The target was a bacterial enoyl-CoA hydratase, from an enzyme family known for its part in fatty acid breakdown.

Target sequence: MNQGAVLLERDGPLARITLDRPEKLNAMNLAWIQELDAAVSRVAAEPNVRVVVVRGAGRAFCAGLDLDMLAHEGMPPDFYPIQERAFRGLEAMNKITVAVLHGYCLGGGLQLAIACDIRISSTNCRVGLPAINEGLVPGMAPFRLPRLIGLGPARRLILSGEVIGPEEALRLGLVDHIVPADNFEAGLTEVLQQYLAAPATAAVASKRVMRQAFDAPFEAVYQESQQLLASCLASPEVEAAKKAWRERQARQG

Starting nanobody, numbered sequentially along the chain: QVQLQESGGGLVQAGGSLRLSCTYSGQTGDIDLMGWFRQAPGKERETVATILFVSDFPQYADAVKGRFTISRDNAKDTVYLEMNSLKPEDTAVYYCASDVDEDDEFVFLNWGQGTQVTVSS

A model of the two together, with the target as the first chain:
């Protein structure tokens, strides 16, 4: 009996969601997607967590849909709705979400990765959406991917099904950071610090505005942005910044 | 621990076809990735095609894309390389290989003995 396809761990302001079917390269089955959705929901509610990392155990991030499930059981009717609830949860939560990629990040794995705010890749990662080769639509990637990398590169990746390396992914804007595989944990820690250091109120406000950038009229977003700016100006982070400025000016003067 | 045996090589005229087979045996439960590689005289060994076991997802070198097909038959513990539209430049010893887990990386450490493919003009 398989116990725990997805693990959730907390370390201060950092939470880790670990995809934990390494013997199957973290391929997605029903238990996997149900546990991911639960982990996303739980971590979204954690008051002291500011950065959420999603990574895979073993040699890959996620190799996509578990074809044994599809071949023997078919696609459960609630698989896709649960998947999109989890992905939308990552997009909407009041925290910075980071996908940490290594090995294979294919199909549903890449769909998960582009639902996060940031993607950090090892030098040994391969990414792609090969669903076209199986006659399938890659979920909501045709919606998300063009918004991330532009329509031209999105058409190429989705319609060809090609898999690319991290340098090409960085050049396209699909991956935001590359870390050498041979010193990965130290490099990852260094990159994560910049997101852990982000003022929480401003990061959440910015994420909320960016999430609306393609789908809401300017004036509606602008009105909300004024309220979000007021909240930032009233925050402890801004008061600390004003105090630091006053202290620097006093030393100069 | 993993034994790999290639077969199906031979002499063929340009434009012809061959199908290579690689049977795998032994402790094969941990294989995640297999591939076909080739080495022409005086050249370095190069990747031809790979197949990821969990999804049967194939990848190809640019030089063979559209002409070669890698596939797997689980019932026979065999990986195939179907080679069509062969060119003299495809002449090489072809090897199959399987991965081992080295520090969470895919590393091809199990190799077959190789099978000669010769394409004449």

The site consisted mostly of target loops, bearing Lys24, Leu25, Arg59, Ala63, Asn124, Pro130 and Val163. Strands contributed Tyr104 and Leu106, and helices added Leu67 and Glu134. All structures and binding outcomes here were computed, not measured experimentally. Each trial made substitutions in the baseline, the best nanobody so far, and was compared with it.

## Trial 1: CDR3

Changing Asp104 to Ala and Phe106 to Tyr was predicted to weaken binding greatly. Asp104 had rested against target Gly58 and Arg59, and Phe106 against target Leu25, Arg59 and Tyr104. The variant could not be placed reliably, leaving it unclear whether the lost acid or the added hydroxyl mattered more. The baseline stayed.

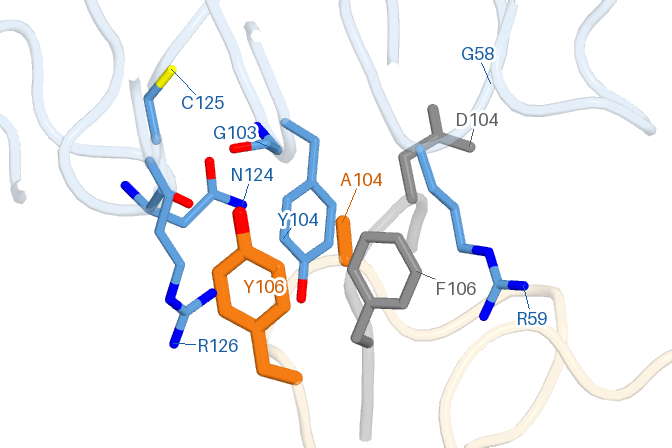
Asp104 to Ala and Phe106 to Tyr, laid onto the earlier pose near target Arg59 and Tyr104, with old side chains gray, new ones orange and target residues blue. Each close-up shows one of several predicted models, with close polar atoms joined by dashes; the text counts only contacts that most of the models share.

## Trial 2: CDR2

With Leu52 to Val and Gln59 to Tyr, the nanobody was far less likely to bind, by the model. Leu52 had nestled against target Leu25 and Tyr104, while Gln59 only grazed the target. The shorter valine may have left a gap, but no dependable pose emerged to test this. Both substitutions were dropped.

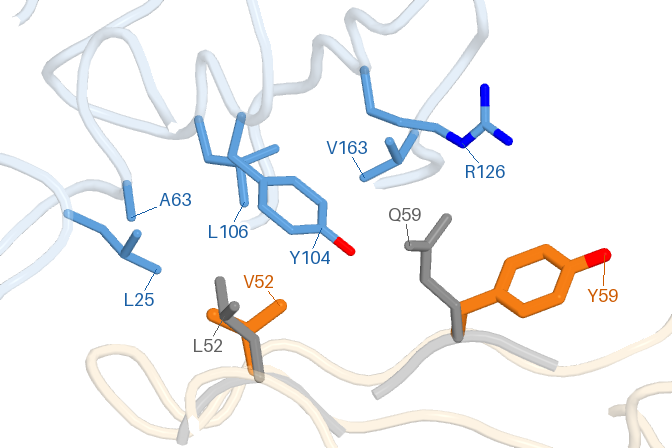
Leu52 to Val and Gln59 to Tyr near target Leu25, Tyr104 and Val163.

## Trial 3: CDR1 and CDR2

Asp32 to Gln with Leu52 to Tyr underperformed badly in silico. Neutral glutamine could not replace the salt bridge from Asp32 to target Arg59, and tyrosine may have been too bulky for the space leucine filled. With the pose uncertain, neither explanation could be confirmed, and the baseline stood.

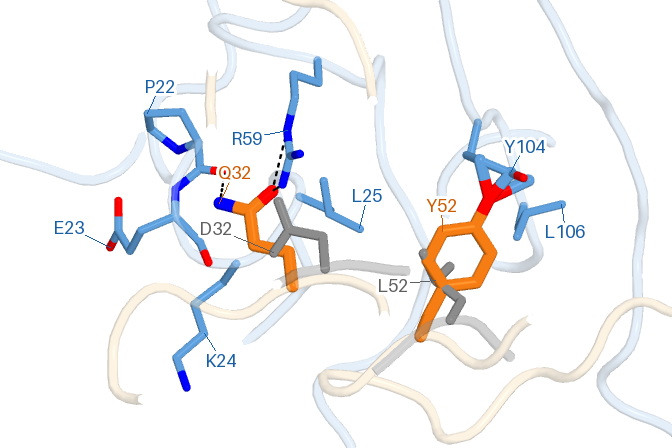
Asp32 to Gln and Leu52 to Tyr near target Leu25, Arg59 and Tyr104.

## Trial 4: CDR2 and CDR3

After Pro58 to Arg and Glu105 to Asp, the modelled interface improved. Glu105 had only brushed the target, whereas the shorter Asp105 hydrogen-bonded to target Asn124. Neither residue at position 58 made a persistent contact.

Nearby, binder Val54 gained contact with target Ala27 and a backbone hydrogen bond with target Leu67, while binder Ser55 bonded to the backbone of target Ala63. Binder Asp104 lost its packing against target Arg59. CDR2 seemed to have settled more closely, though neither substitution could be credited alone. The pair entered the baseline.

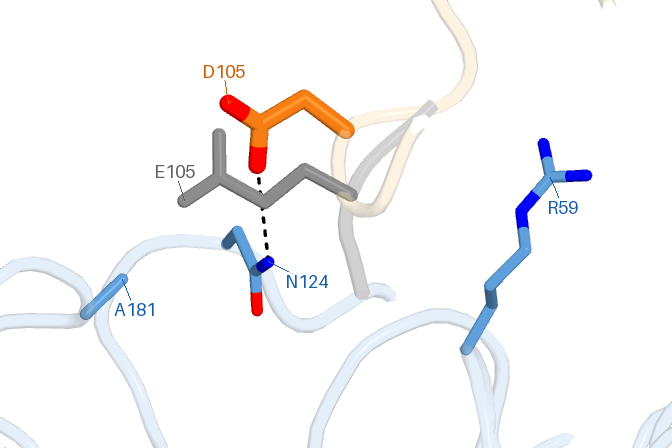
Glu105 to Asp near target Arg59, Asn124 and Ala181.

## Trial 5: CDR1 and CDR2

Leu33 to Asn and Leu52 to Ile made the modelled interface deteriorate sharply. Asn33 gained a hydrogen bond to target Tyr104, but Ile52 lost leucine's contact with target Leu25. Binder Phe106 also left Leu25, now touching target Arg126. The salt bridge from binder Asp101 to target Arg59 disappeared, as did the bond from Asp105 to target Asn124. The new hydrogen bond apparently could not offset these losses, and the variant was discarded.

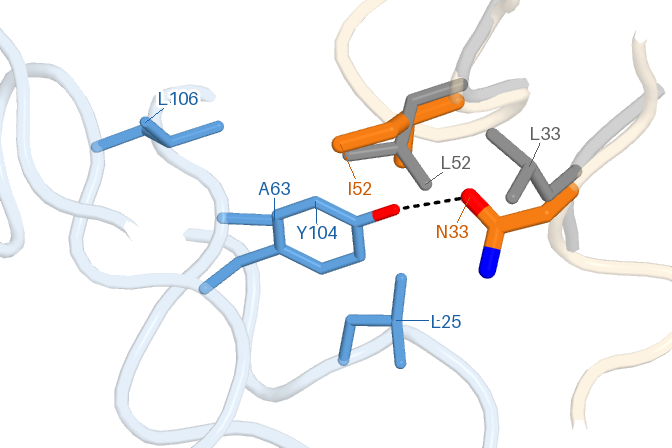
Leu33 to Asn and Leu52 to Ile near target Leu25 and Tyr104.

## Trial 6: CDR2

Phe53 to Leu and Phe57 to Leu left predicted binding about the same. Position 53 had been marginal, and Leu57 covered the same target residues as phenylalanine: Tyr104, Leu106, Pro130 and Val163. This patch therefore seemed not to require an aromatic ring. The contacts that binder Val54 and Ser55 had gained in trial 4 vanished without evident cost. The baseline was retained.

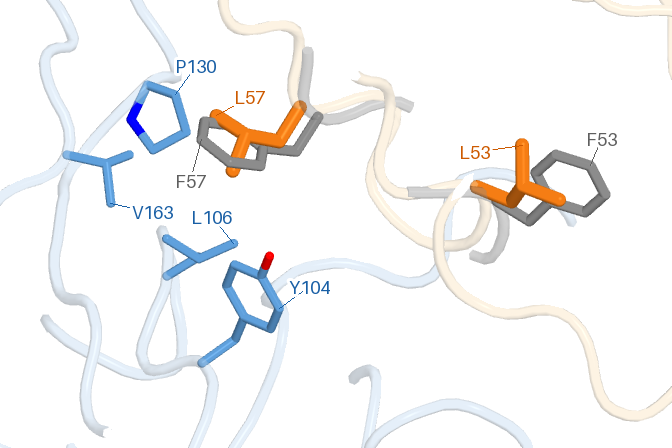
Phe53 to Leu and Phe57 to Leu, with target Tyr104, Leu106, Pro130 and Val163.

## Trial 7: CDR2 and CDR3

Asp56 to Gly together with Asp101 to Ser was predicted to strengthen binding. Asp56 had lain against target Leu67, which glycine only skimmed. Ser101 kept the backbone hydrogen bond to target Arg59 but gave up the salt bridge. Removing a charge from beside a leucine may have helped, although the contacts showed no clear gain. Both substitutions were carried forward.

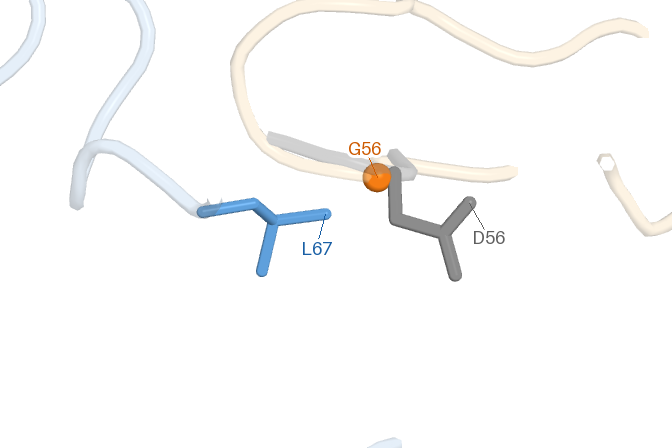
Asp56 to Gly beside target Leu67.

## Trial 8: CDR3

The variant with Asp105 to Glu and Phe106 to Tyr underperformed in silico. The longer Glu105 lost the hydrogen bond to target Asn124. Tyr106 bonded to the backbone of target Arg59 but no longer touched target Leu25, possibly because its hydroxyl repositioned the ring. Binder Phe57 also lost contact with target Tyr104. Neither substitution was kept.

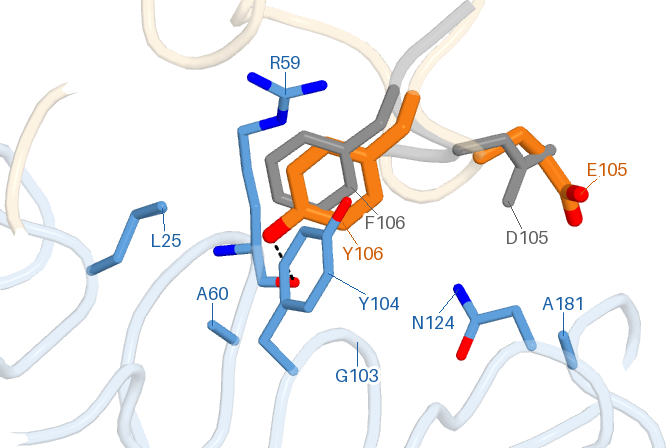
Asp105 to Glu and Phe106 to Tyr near target Leu25, Arg59, Tyr104 and Asn124.

## Trial 9: CDR2 and CDR3

Phe57 to Trp and Asp105 to Asn had no appreciable effect on predicted binding. Tryptophan occupied the same nonpolar patch as phenylalanine, suggesting room for several side-chain sizes. Asn105 lost the hydrogen bond to target Asn124, and binder Ser101 lost its bond to target Arg59. Unless tryptophan compensated, neither bond was essential. The baseline did not change.

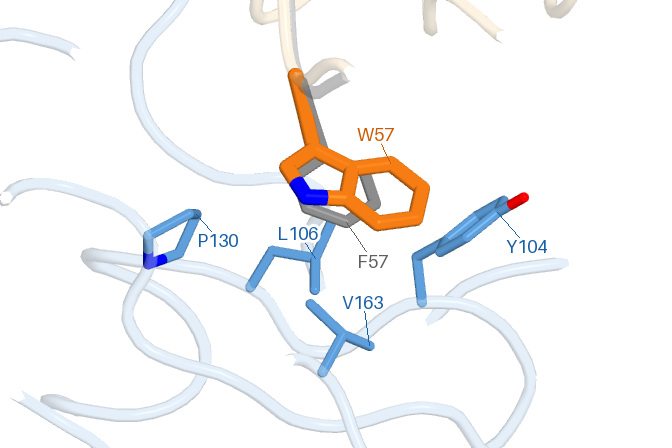
Phe57 to Trp against target Tyr104, Leu106, Pro130 and Val163.

## Trial 10: CDR3

With Val100 to Asp and Glu102 to Ser, the nanobody was about as likely to bind, by the model. Asp100 lost valine's backbone hydrogen bond to target Arg59 and formed no salt bridge in return. Position 102 had no lasting contact before or after. An extra acid near the arginine brought no visible benefit, and the pair was set aside.

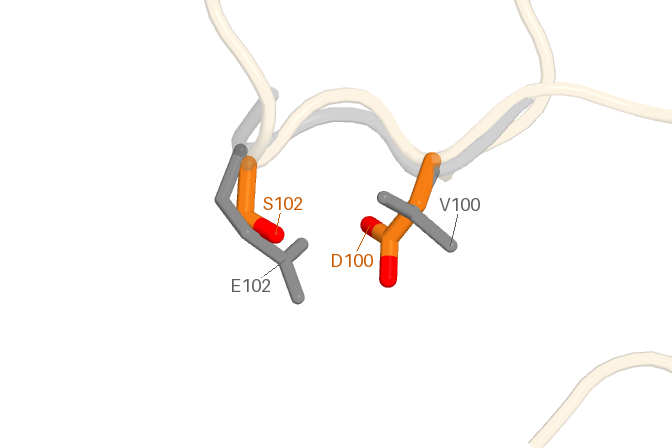
Val100 to Asp and Glu102 to Ser, with no target residue close enough to be drawn.

## Trial 11: CDR2 and CDR3

A large predicted weakening of binding followed Val54 to Leu and Ser101 to Tyr. Val54 had fitted against target Lys24, Leu25 and Ala27 while its backbone bonded to target Leu67. Ser101 had made a backbone bond to target Arg59. Either larger side chain could have crowded its surroundings, but no trustworthy pose was available to distinguish them. The baseline held.

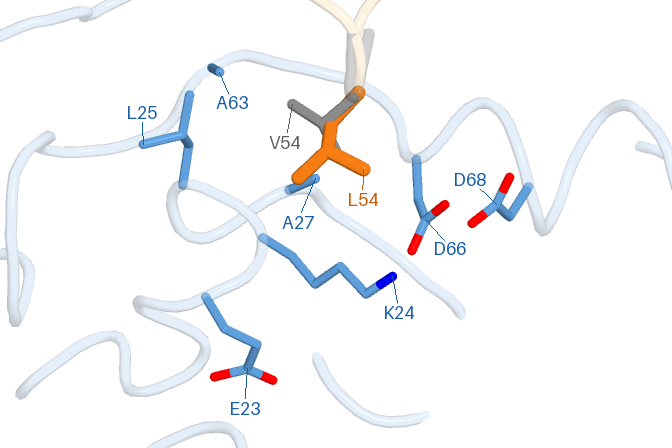
Val54 to Leu near target Lys24, Leu25 and Ala27.

## Trial 12: CDR2

Leu52 to Ile with Ser55 to Tyr made binding much less likely, by the model, and the variant had no well-defined pose. Tyrosine probably could not reproduce serine's short-range hydrogen bond to the backbone of target Ala63. Isoleucine, which branches closer to the backbone than leucine, had already failed to reach target Leu25 in trial 5. Both were rejected.

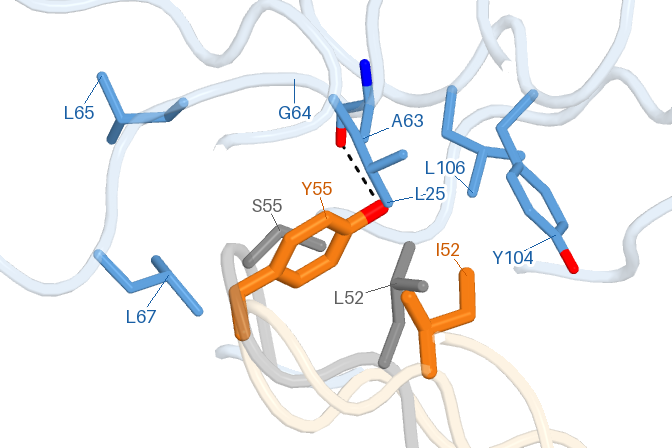
Leu52 to Ile and Ser55 to Tyr near target Leu25, Ala63 and Tyr104.

## Trial 13: CDR3

Glu102 to Ser and Val107 to Asp outperformed the baseline in silico. The contacts did not explain this: neither position engaged the target consistently, and binder Phe57 lost contact with target Tyr104. Ser102 had accompanied no gain in trial 10, which hinted at a role for Asp107 without isolating it. This variant became the baseline.

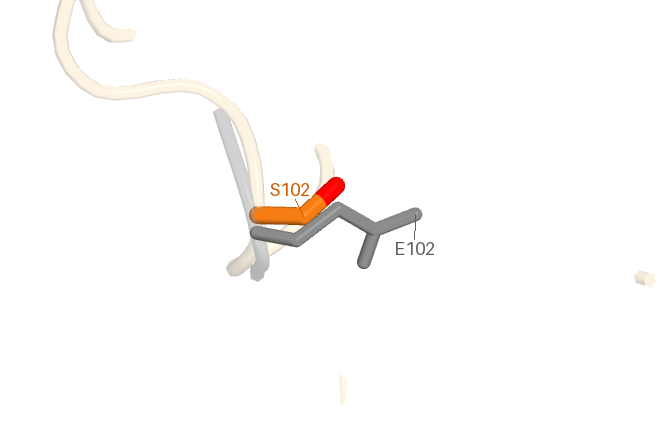
Glu102 to Ser, with no target residue close enough to be drawn.

## Trial 14: CDR2 and CDR3

Predicted binding held level after Arg58 to Thr and Asp104 to Pro. In this baseline, Arg58 formed a salt bridge with target Glu134, which threonine lost at no apparent cost. Pro104 preserved the hydrogen bond to target Asn124, plausibly because it involved the binder's backbone rather than its side chain. The substitutions were not adopted.

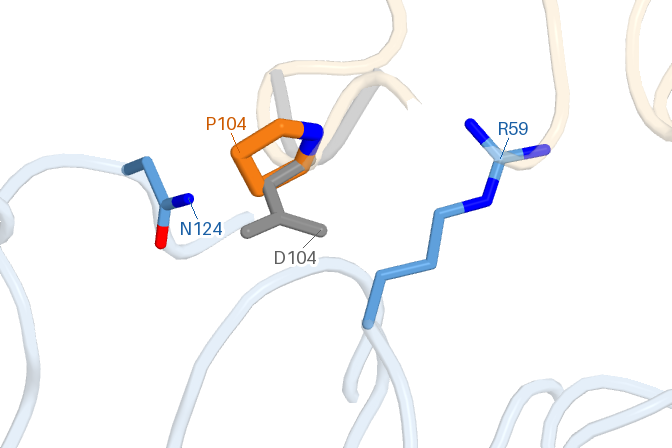
Asp104 to Pro near target Arg59 and Asn124.

## Trial 15: CDR1 and CDR3

The modelled interface deteriorated with Asp32 to Ser and Phe106 to Tyr. Ser32 still touched target Leu25 but lost the salt bridge to target Arg59. As in trial 8, Tyr106 gained a bond to the backbone of Arg59 and lost contact with Leu25. Either loss could have been responsible, and the baseline remained.

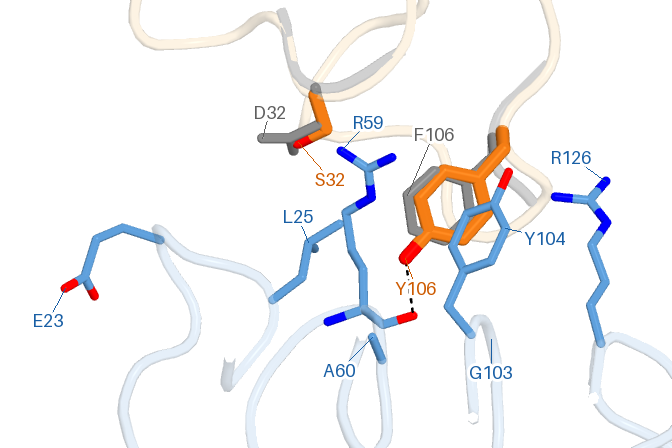
Asp32 to Ser and Phe106 to Tyr near target Leu25, Arg59 and Tyr104.

## The resulting design

The best design came from trial 13 and carried Gly56, Arg58, Ser101, Ser102, Asp105 and Asp107. It far outperformed the starting nanobody in silico, and its interface was predicted with confidence.

Final sequence: QVQLQESGGGLVQAGGSLRLSCTYSGQTGDIDLMGWFRQAPGKERETVATILFVSGFRQYADAVKGRFTISRDNAKDTVYLEMNSLKPEDTAVYYCASDVSSDDDFDFLNWGQGTQVTVSS

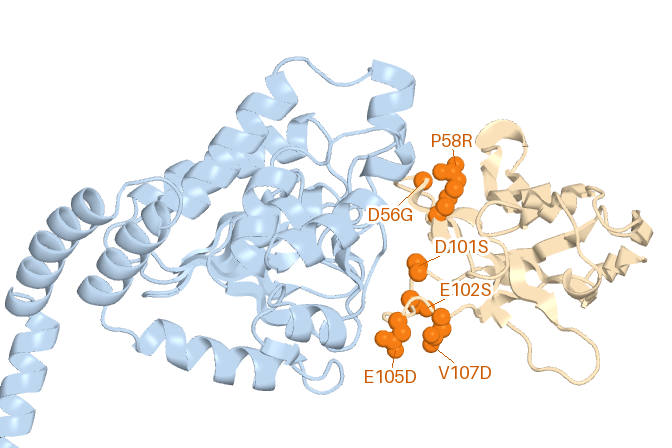
The final complex, with the target pale blue, the binder pale orange and side chains that differ from the start as orange spheres.

## What the target favored

The predictions favored nonpolar cover over target Leu25 and Tyr104, supplied by binder Leu52 and Phe106. Every variant that replaced either fared worse, although each also carried another substitution. Beside them, compact Val54 and hydrogen-bonding Ser55 fitted the target's loops. Binder position 57 accepted leucine, phenylalanine or tryptophan over target Leu106, Pro130 and Val163.

Target Arg59 was the polar anchor, with salt bridges from binder Asp32 and Asp99 and backbone hydrogen bonds from positions 100, 101 and 103. Binder Asp105 reached target Asn124 and Arg58 reached target Glu134, but both links appeared dispensable.

On this paired evidence, the predictions favored keeping an acid at binder position 32, and avoiding reshaped side chains at 52, a hydroxyl on the ring at 106, and added bulk at 54, 55 or 101.